Target, a putative small heat shock protein from Staphylococcus: MIQNTSNLPQDLLEGLLSDHHEFKVNVYQSDNQYTVEAELPGYQKEHISINYEDKTLTITAKHSDAQQDDMTYLIKERSTDEQSRQFIFKNIDTNAIKATMDDGILSVILPIKQTKTQISID
Starting binder, a nanobody numbered sequentially along its chain: QVQLQESGGGLVQAGGSLRLSCAVSGITVDDALMYWYRQAPGKQRELVAIIMPSGKTKYADSAKGRFTISRDNTKNTVYLQMDNLKPEDTAVYYCNAMGFVYSYWGQGTQVTVSS

Predicted starting complex, target first:
Amino acid sequence: MIQNTSNLPQDLLEGLLSDHHEFKVNVYQSDNQYTVEAELPGYQKEHISINYEDKTLTITAKHSDAQQDDMTYLIKERSTDEQSRQFIFKNIDTNAIKATMDDGILSVILPIKQTKTQISID
Amino acid sequence: QVQLQESGGGLVQAGGSLRLSCAVSGITVDDALMYWYRQAPGKQRELVAIIMPSGKTKYADSAKGRFTISRDNTKNTVYLQMDNLKPEDTAVYYCNAMGFVYSYWGQGTQVTVSS
Repeated sequence: MIQNTSNLPQDLLEGLLSDHHEFKVNVYQSDNQYTVEAELPGYQKEHISINYEDKTLTITAKHSDAQQDDMTYLIKERSTDEQSRQFIFKNIDTNAIKATMDDGILSVILPIKQTKTQISID
Repeated sequence: QVQLQESGGGLVQAGGSLRLSCAVSGITVDDALMYWYRQAPGKQRELVAIIMPSGKTKYADSAKGRFTISRDNTKNTVYLQMDNLKPEDTAVYYCNAMGFVYSYWGQGTQVTVSS
């Protein structure tokens, strides 16, 4: 019999599956913007791609293997694979998206589009 | 209320094909990130494929060239076409819908590939 209902609470199910996410994030809203904070220690900016298209923010990071020559991992707990995460954000002013990286944290700021017209009296 | 129902799993010989379906109600499949994941016994659940609202897709390395994610917006259904199946593809396959503040999972469908 194929199960046709989910009995797991959404928070519990997300917790069970978050072990497969390579980089951790915080996502929050403040004032007129959303912020995604991604833990990407050791990643160079040139190997991080940030794309927003059709409601979807995609963050992709590839770890540089500049140290691949002549080494053997004795313990390897950090992924060296390409890591990618996607997030849905609606109503974003795409021309104003900014990203900064500091202390191994990538911050992507997504300003919410504001439609406000000031009417002048002649 | 959101429901995701997978179907199309079963037993298949190596080299064979299966098409999984994920019938969705309560949300529209072109307004969410739609995922297929799989979990083999004793292993962690792993991503297989994504189809985004734009229709763009991404695949795990293990699935590239053999699996195709697609959707039919009129039936509100997401598919995973699996070709050239291998015993290591044996797993429970799960459909997941993820939006801004929600994430919903199906109950999974078993795929067993015999050598």

The structures here are predicted, and the effects are judged by scoring the predicted binding interface; none of it is measured.

## Candidate 1: F100Y

The first substitution is F100Y, in the binder's CDR3. In the starting design, F100 packs against the target's Y34 and F89. The candidate is predicted to bind more loosely than the running best, so the starting design stays. The model finds no dependable placement for Y100, so contacts cannot explain the result. Tyrosine keeps the aromatic ring and adds only a hydroxyl, which suggests that this position tolerates little change.

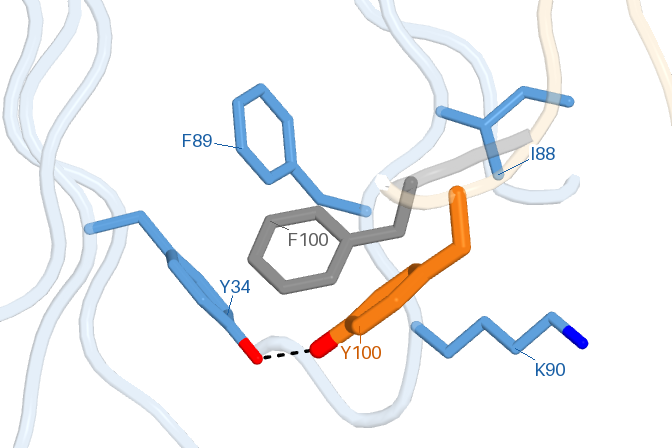
F100Y in close-up, with the old side chain in gray, the new one in orange and the target's Y34, I88, F89 and K90 in blue. Each close-up shows one of several predicted models, with close polar atoms joined by dashes; the text goes by what most predictions agree on, which may be fewer bonds.

## Candidate 2: L33V and P53D

Two substitutions come together. L33, in the binder's CDR1, packs on the target's Q86, F87 and I88; P53, in CDR2, rests against the target's K55 and I88. From what the model says, the pair likely diminishes binding, and by a large margin. The starting design stays. Neither new side chain is placed reliably. Valine is smaller than leucine, and aspartate puts a charge where P53 met I88, so lost greasy contact is a plausible cause, but the two effects cannot be separated.

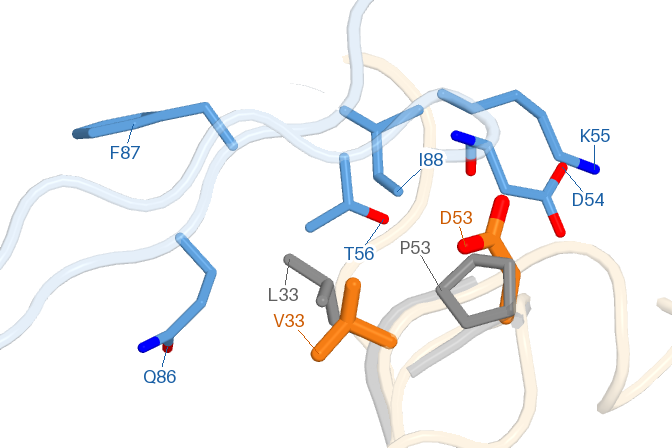
L33V and P53D laid onto the earlier design's pose, with the target's D54, K55, T56, Q86, F87 and I88.

## Candidate 3: P53L and S103P

Position 53 changes again, this time to leucine, alongside S103P in CDR3. P53 still packs on the target's K55 and I88, while S103 has no steady contact. Here's what the pair does to this binder, by prediction: it raises affinity, and the candidate becomes the running best. L53 keeps both of P53's contacts, and P103 touches nothing steadily. The pose shifts, however. The binder's L33 now packs on the target's T56 as well as I88 but leaves Q86 and F87, the binder's S54 side chain hydrogen-bonds to the target's D54, and the binder's D31 gives up its salt bridge with K55. Leucine's greasy side chain probably suits I88, though the gain belongs to the pair.

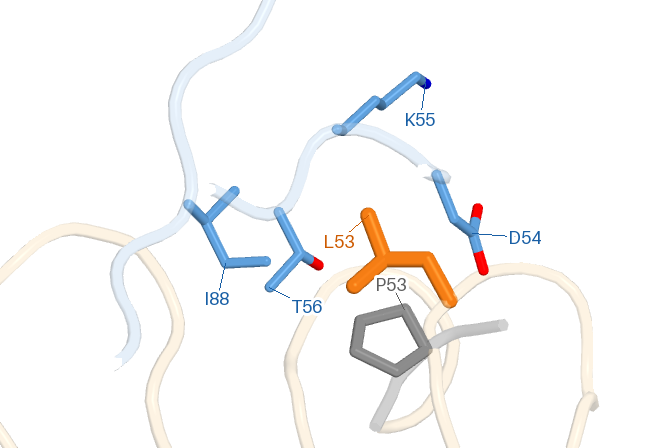
P53L in close-up, with the target's D54, K55, T56 and I88.

## Candidate 4: M98I and P103R

Both substitutions are in CDR3. M98 only grazes the target's Q86, F87 and I88, and P103 has no steady contact. If this candidate is tested, the prediction is that it should come out ahead of the running best; it is carried forward. I98 now packs on the target's Q86, and R103 forms a salt bridge with the target's E22. Two contacts elsewhere disappear: the binder's Q44 with H21, and its V101 with V27. The new pairing of opposite charges likely helps, but no variant isolates it from M98I.

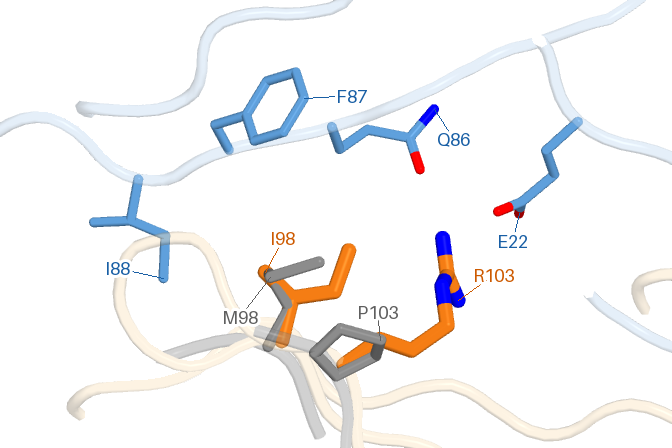
M98I and P103R in close-up, with the target's E22, Q86, F87 and I88.

## Candidate 5: S54E and I98T

The binder's S54, in CDR2, hydrogen-bonds to the target's D54 through both its backbone and its side chain. I98 packs on the target's Q86. With S54E and I98T, the candidate is likely a looser binder than the running best, according to the model, and is set aside. E54 gains a salt bridge with the target's K55 but sits close to D54, which is also negative. T98 merely grazes Q86 and I88. Repulsion between the two acids is a likely cost, though I98T may share the blame.

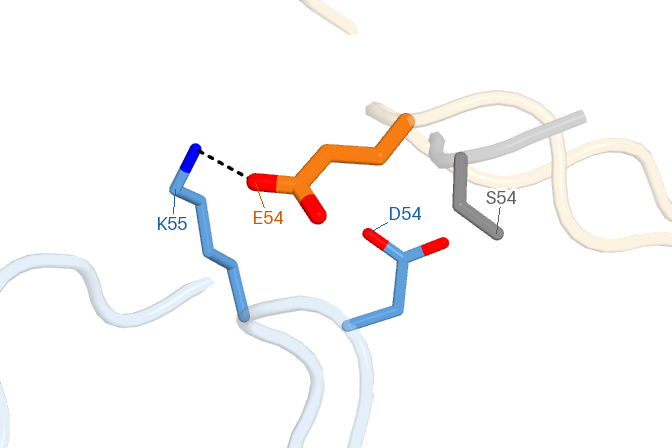
S54E in close-up, with the target's D54 and K55.

## Candidate 6: S54N and I98N

The same two positions change, now both to asparagine, replacing S54's paired hydrogen bonds to the target's D54 and I98's packing on Q86. From what the model says, these substitutions likely diminish binding, and the running best stays. N54 keeps the backbone hydrogen bond to D54 but not the side-chain one. N98's side chain hydrogen-bonds to the backbone of Q86. The pose also shifts, and the binder's F100 loses its backbone hydrogen bond with I88. The lost bonds probably outweigh the new one.

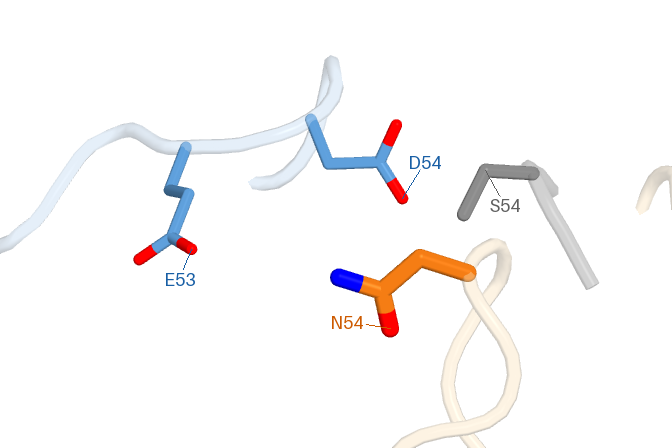
S54N in close-up, with the target's E53 and D54.

## Candidate 7: I98F and F100M

Two CDR3 substitutions swap the places of aromatic and aliphatic side chains. I98 packs on the target's Q86; F100 packs on Y34 and F89 and shares a backbone-to-backbone hydrogen bond with I88. Here's what the pair does to this binder in the model: it lowers affinity severely. The running best is unchanged. Neither new residue has a trustworthy placement, so the contacts offer no explanation, and the damage cannot be assigned to one position.

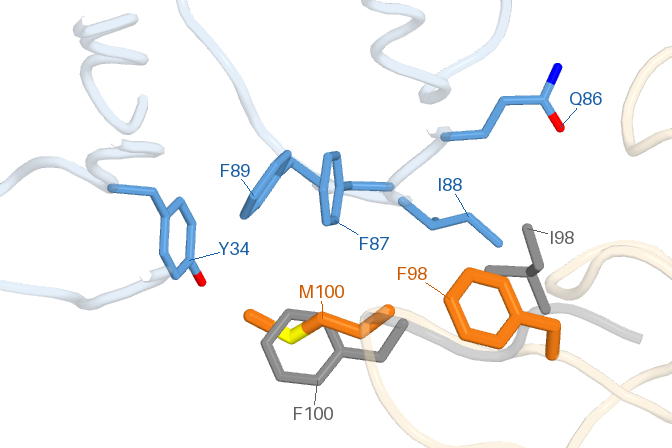
I98F and F100M in close-up, with the target's Y34, Q86, F87, I88 and F89.

## Candidate 8: S54K and F100I

S54K replaces the serine that hydrogen-bonds twice to the target's D54, and F100I replaces the phenylalanine that packs on Y34 and F89. If tested, this candidate should come out far behind the running best, the model predicts, so it is dropped. Neither K54 nor I100 is placed with confidence. Lysine's charge is opposite to D54's, yet that potential attraction does not rescue the pair.

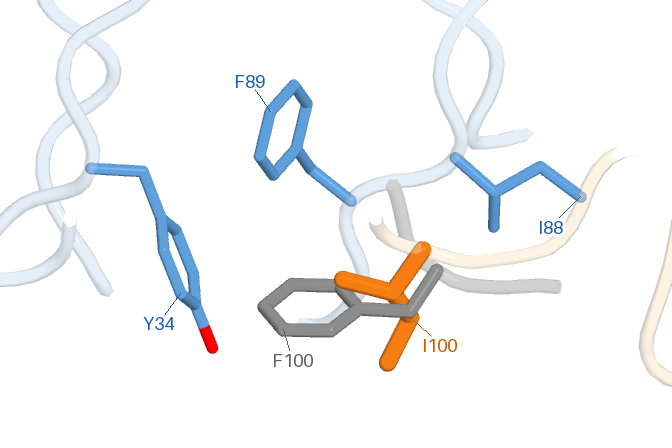
F100I in close-up, with the target's Y34, I88 and F89.

## Candidate 9: V29I and D30E

These CDR1 substitutions are conservative: each side chain grows slightly and keeps its character. Neither V29 nor D30 has a steady target contact. The candidate is predicted to bind about on par with the running best, which stays. I29 and E30 do not reach the target either. The pose moves a little, bringing the binder's D31 against the target's K90 and its V101 against V27. Similar chemistry away from the contacts likely explains the small effect.

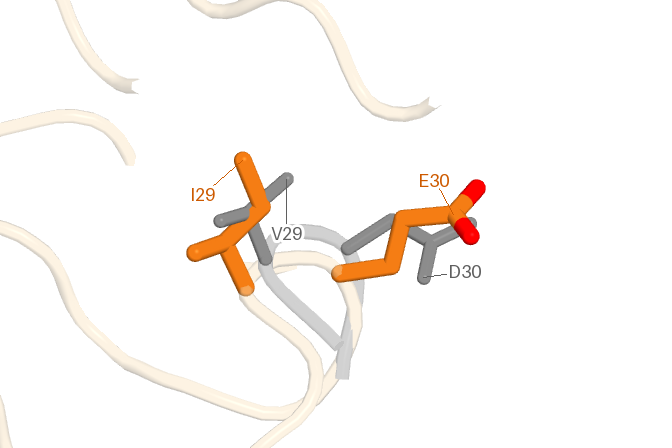
V29I and D30E in close-up, with no target residue close enough to be drawn.

## Candidate 10: K56R

K56, in the binder's CDR2, forms a salt bridge with the target's E53. From what the model says, K56R likely has almost no effect on binding, and the running best stays. R56 keeps the positive charge but only brushes E53 in this pose. The level result suggests that this salt bridge contributes little.

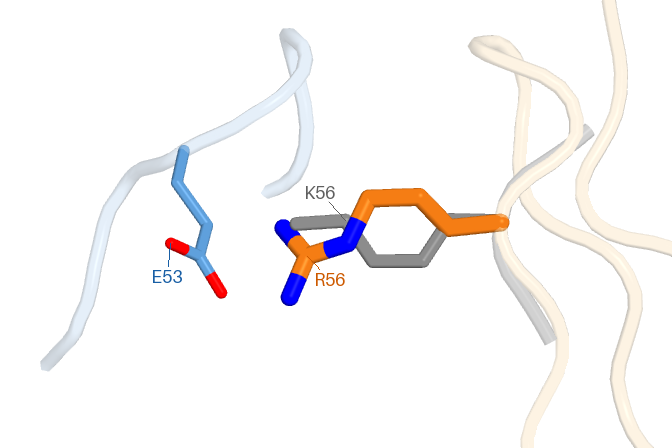
K56R in close-up, with the target's E53.

## Candidate 11: Y35E and F100N

Y35, in CDR1, hydrogen-bonds to the target's Q86, and F100 packs on Y34 and F89 while sharing a backbone hydrogen bond with I88. Here's what Y35E and F100N do together, by prediction: they keep affinity about unchanged. The running best stays. E35 scarcely meets Q86, and N100 loses the aromatic packing but keeps the backbone bond. Elsewhere, the binder's Q44 hydrogen-bonds to D81, M52 packs on E53 and V101 packs on V27. These gains may compensate, but the model does not show that they do.

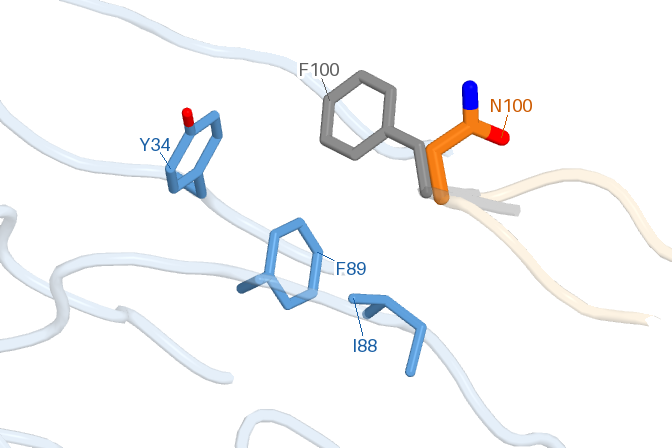
F100N in close-up, with the target's Y34, I88 and F89.

## Candidate 12: G99F

G99, in CDR3, makes only slight contact with the target's I88. If G99F is tested, it should come out ahead of the running best, the model predicts, and it is carried forward. Oddly, F99 also makes only slight contact with I88, so the listed contacts do not explain the gain. A bulky side chain in place of glycine may steady the loop, but that is a guess.

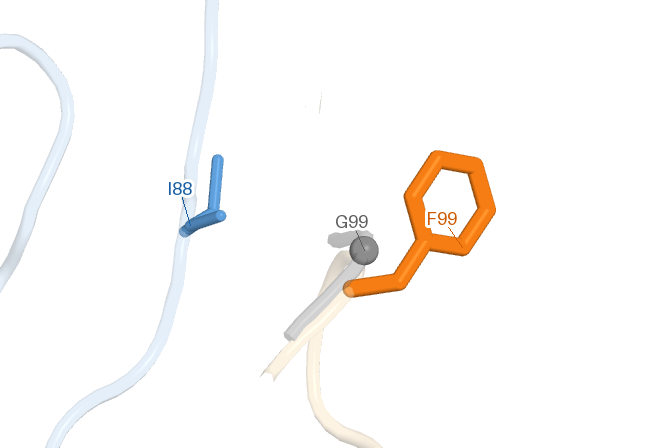
G99F in close-up, with the target's I88.

## Candidate 13: A32D and L33K

Both CDR1 substitutions introduce charge. A32 grazes the target's I88, while L33 packs on T56 and I88. The candidate is predicted to be a much looser binder than the running best, which stays. D32 still grazes I88, but K33 no longer packs firmly on anything. The pose shifts, and the binder's S54 loses both hydrogen bonds to D54, while K56 loses its salt bridge with E53. Replacing greasy L33 with a charged residue is a likely contributor, though A32D is not ruled out.

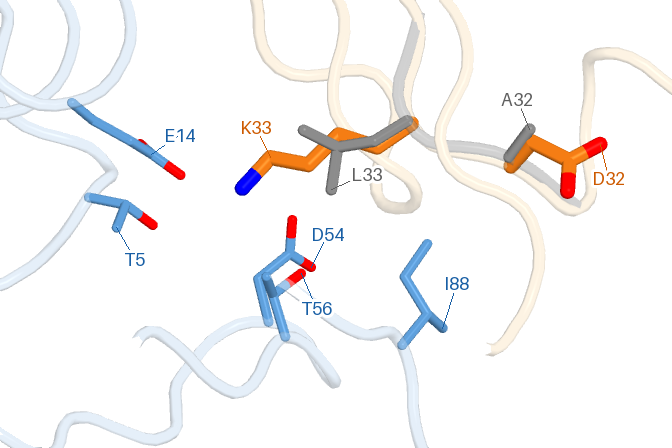
L33K and A32D, with the old binder laid onto the new pose and the target's T5, E14, D54, T56 and I88.

## Candidate 14: M52K and Y102F

M52, in CDR2, packs on the target's D54; Y102, in CDR3, has no steady contact. From what the model says, the pair likely has little effect on binding, so the running best stays. K52 only skims D54 despite its opposite charge, F102 stays out of contact, and the binder's K56 loses its salt bridge with E53. These contacts seem to matter little to the prediction.

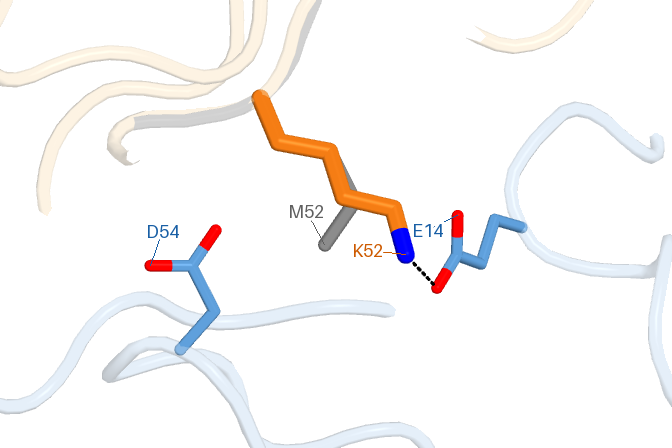
M52K, with the old binder laid onto the new pose and the target's E14 and D54.

## Candidate 15: K56R and K58E

K56R returns, joined by K58E, also in CDR2. K56 holds its salt bridge with the target's E53, while K58 touches nothing steadily. Here's what the pair does, as modelled: it leaves affinity about the same, and the running best stays. R56 just grazes E53, and E58 remains out of contact. Reversing the charge at 58 probably matters little because no partner is near.

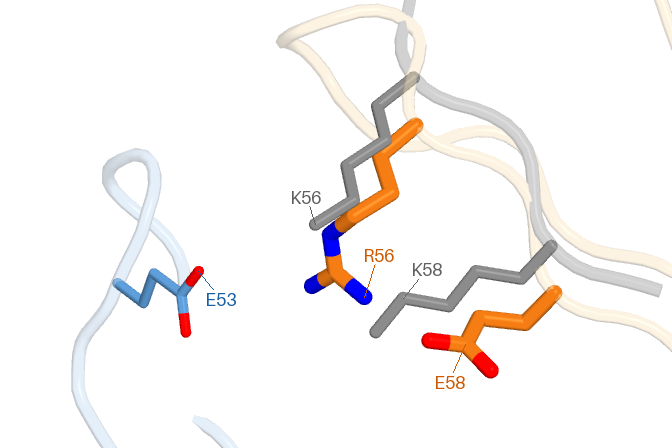
K56R and K58E in close-up, with the target's E53.

## Candidate 16: K56R

Now K56R stands alone on the running best, again replacing a lysine in a salt bridge with the target's E53. If tested, it should come out level with the running best, by prediction, and is not carried forward. This time R56 keeps the salt bridge. Both side chains are positively charged, so a near-neutral swap makes sense.

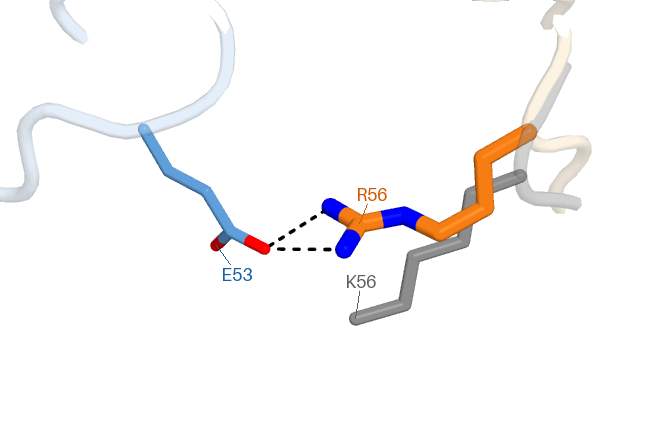
K56R in close-up, with the target's E53.

## Candidate 17: F100I

F100I is tried alone. F100 packs on the target's Y34 and F89 and shares a backbone hydrogen bond with I88. The candidate is predicted to bind far more loosely than the running best, which stays. I100 keeps the backbone bond but loses the packing. The missing aromatic ring is a tempting explanation, but it is incomplete: F100N, paired with Y35E, also lost that packing and came out level.

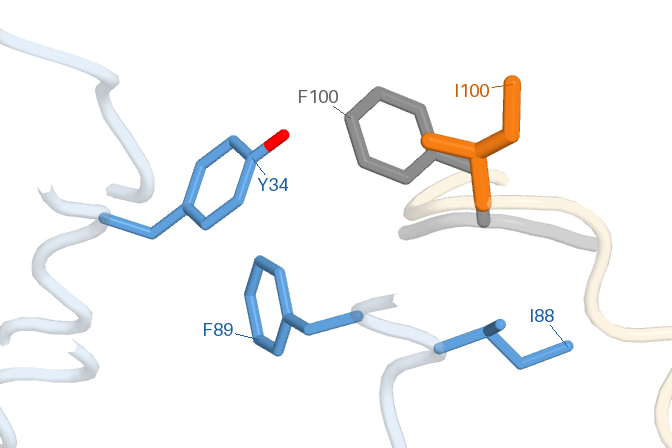
F100I in close-up, with the target's Y34, I88 and F89.

## The overall best

The overall best is the G99F candidate, which also carries P53L, M98I and S103R (reached by way of proline). It is predicted to bind far better than the starting design, with moderate confidence in its interface.

Final binder: QVQLQESGGGLVQAGGSLRLSCAVSGITVDDALMYWYRQAPGKQRELVAIIMLSGKTKYADSAKGRFTISRDNTKNTVYLQMDNLKPEDTAVYYCNAIFFVYRYWGQGTQVTVSS

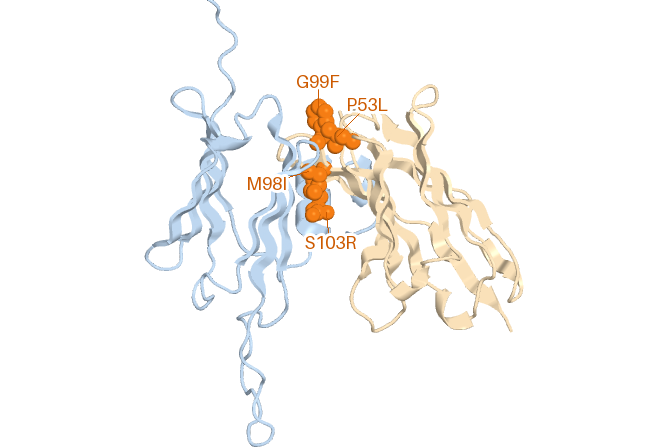
The whole final complex, with the target in pale blue, the binder in pale orange and the side chains that differ from the start as orange spheres.

## What this target wants from a binder

The predictions favor a greasy centre facing the target's I88 and its neighbours. At binder position 33, keep leucine: valine and lysine both appear in candidates that fare far worse, though never alone. At 53, leucine is favored over proline, with S103P sharing the credit, and aspartate appears in a poor pair. At 98, isoleucine is the best choice seen; threonine, asparagine and phenylalanine all appear in losing pairs.

Position 100 favors phenylalanine. Tyrosine and isoleucine each lose ground alone, but the level result for F100N with Y35E leaves the reason open. Phenylalanine at 99 is favored too, for reasons the contacts do not reveal.

Around this centre, polar matches matter. At 54, a small serine suits the target's D54, while glutamate, asparagine and lysine all appear in losing pairs. Arginine at 103 can meet the target's E22, a plausible source of gain. At 56, lysine and arginine are interchangeable, and the salt bridge with E53 looks dispensable.

The main things to avoid are charge at position 33, a bulkier or acidic side chain facing D54 from position 54, and isoleucine at 100.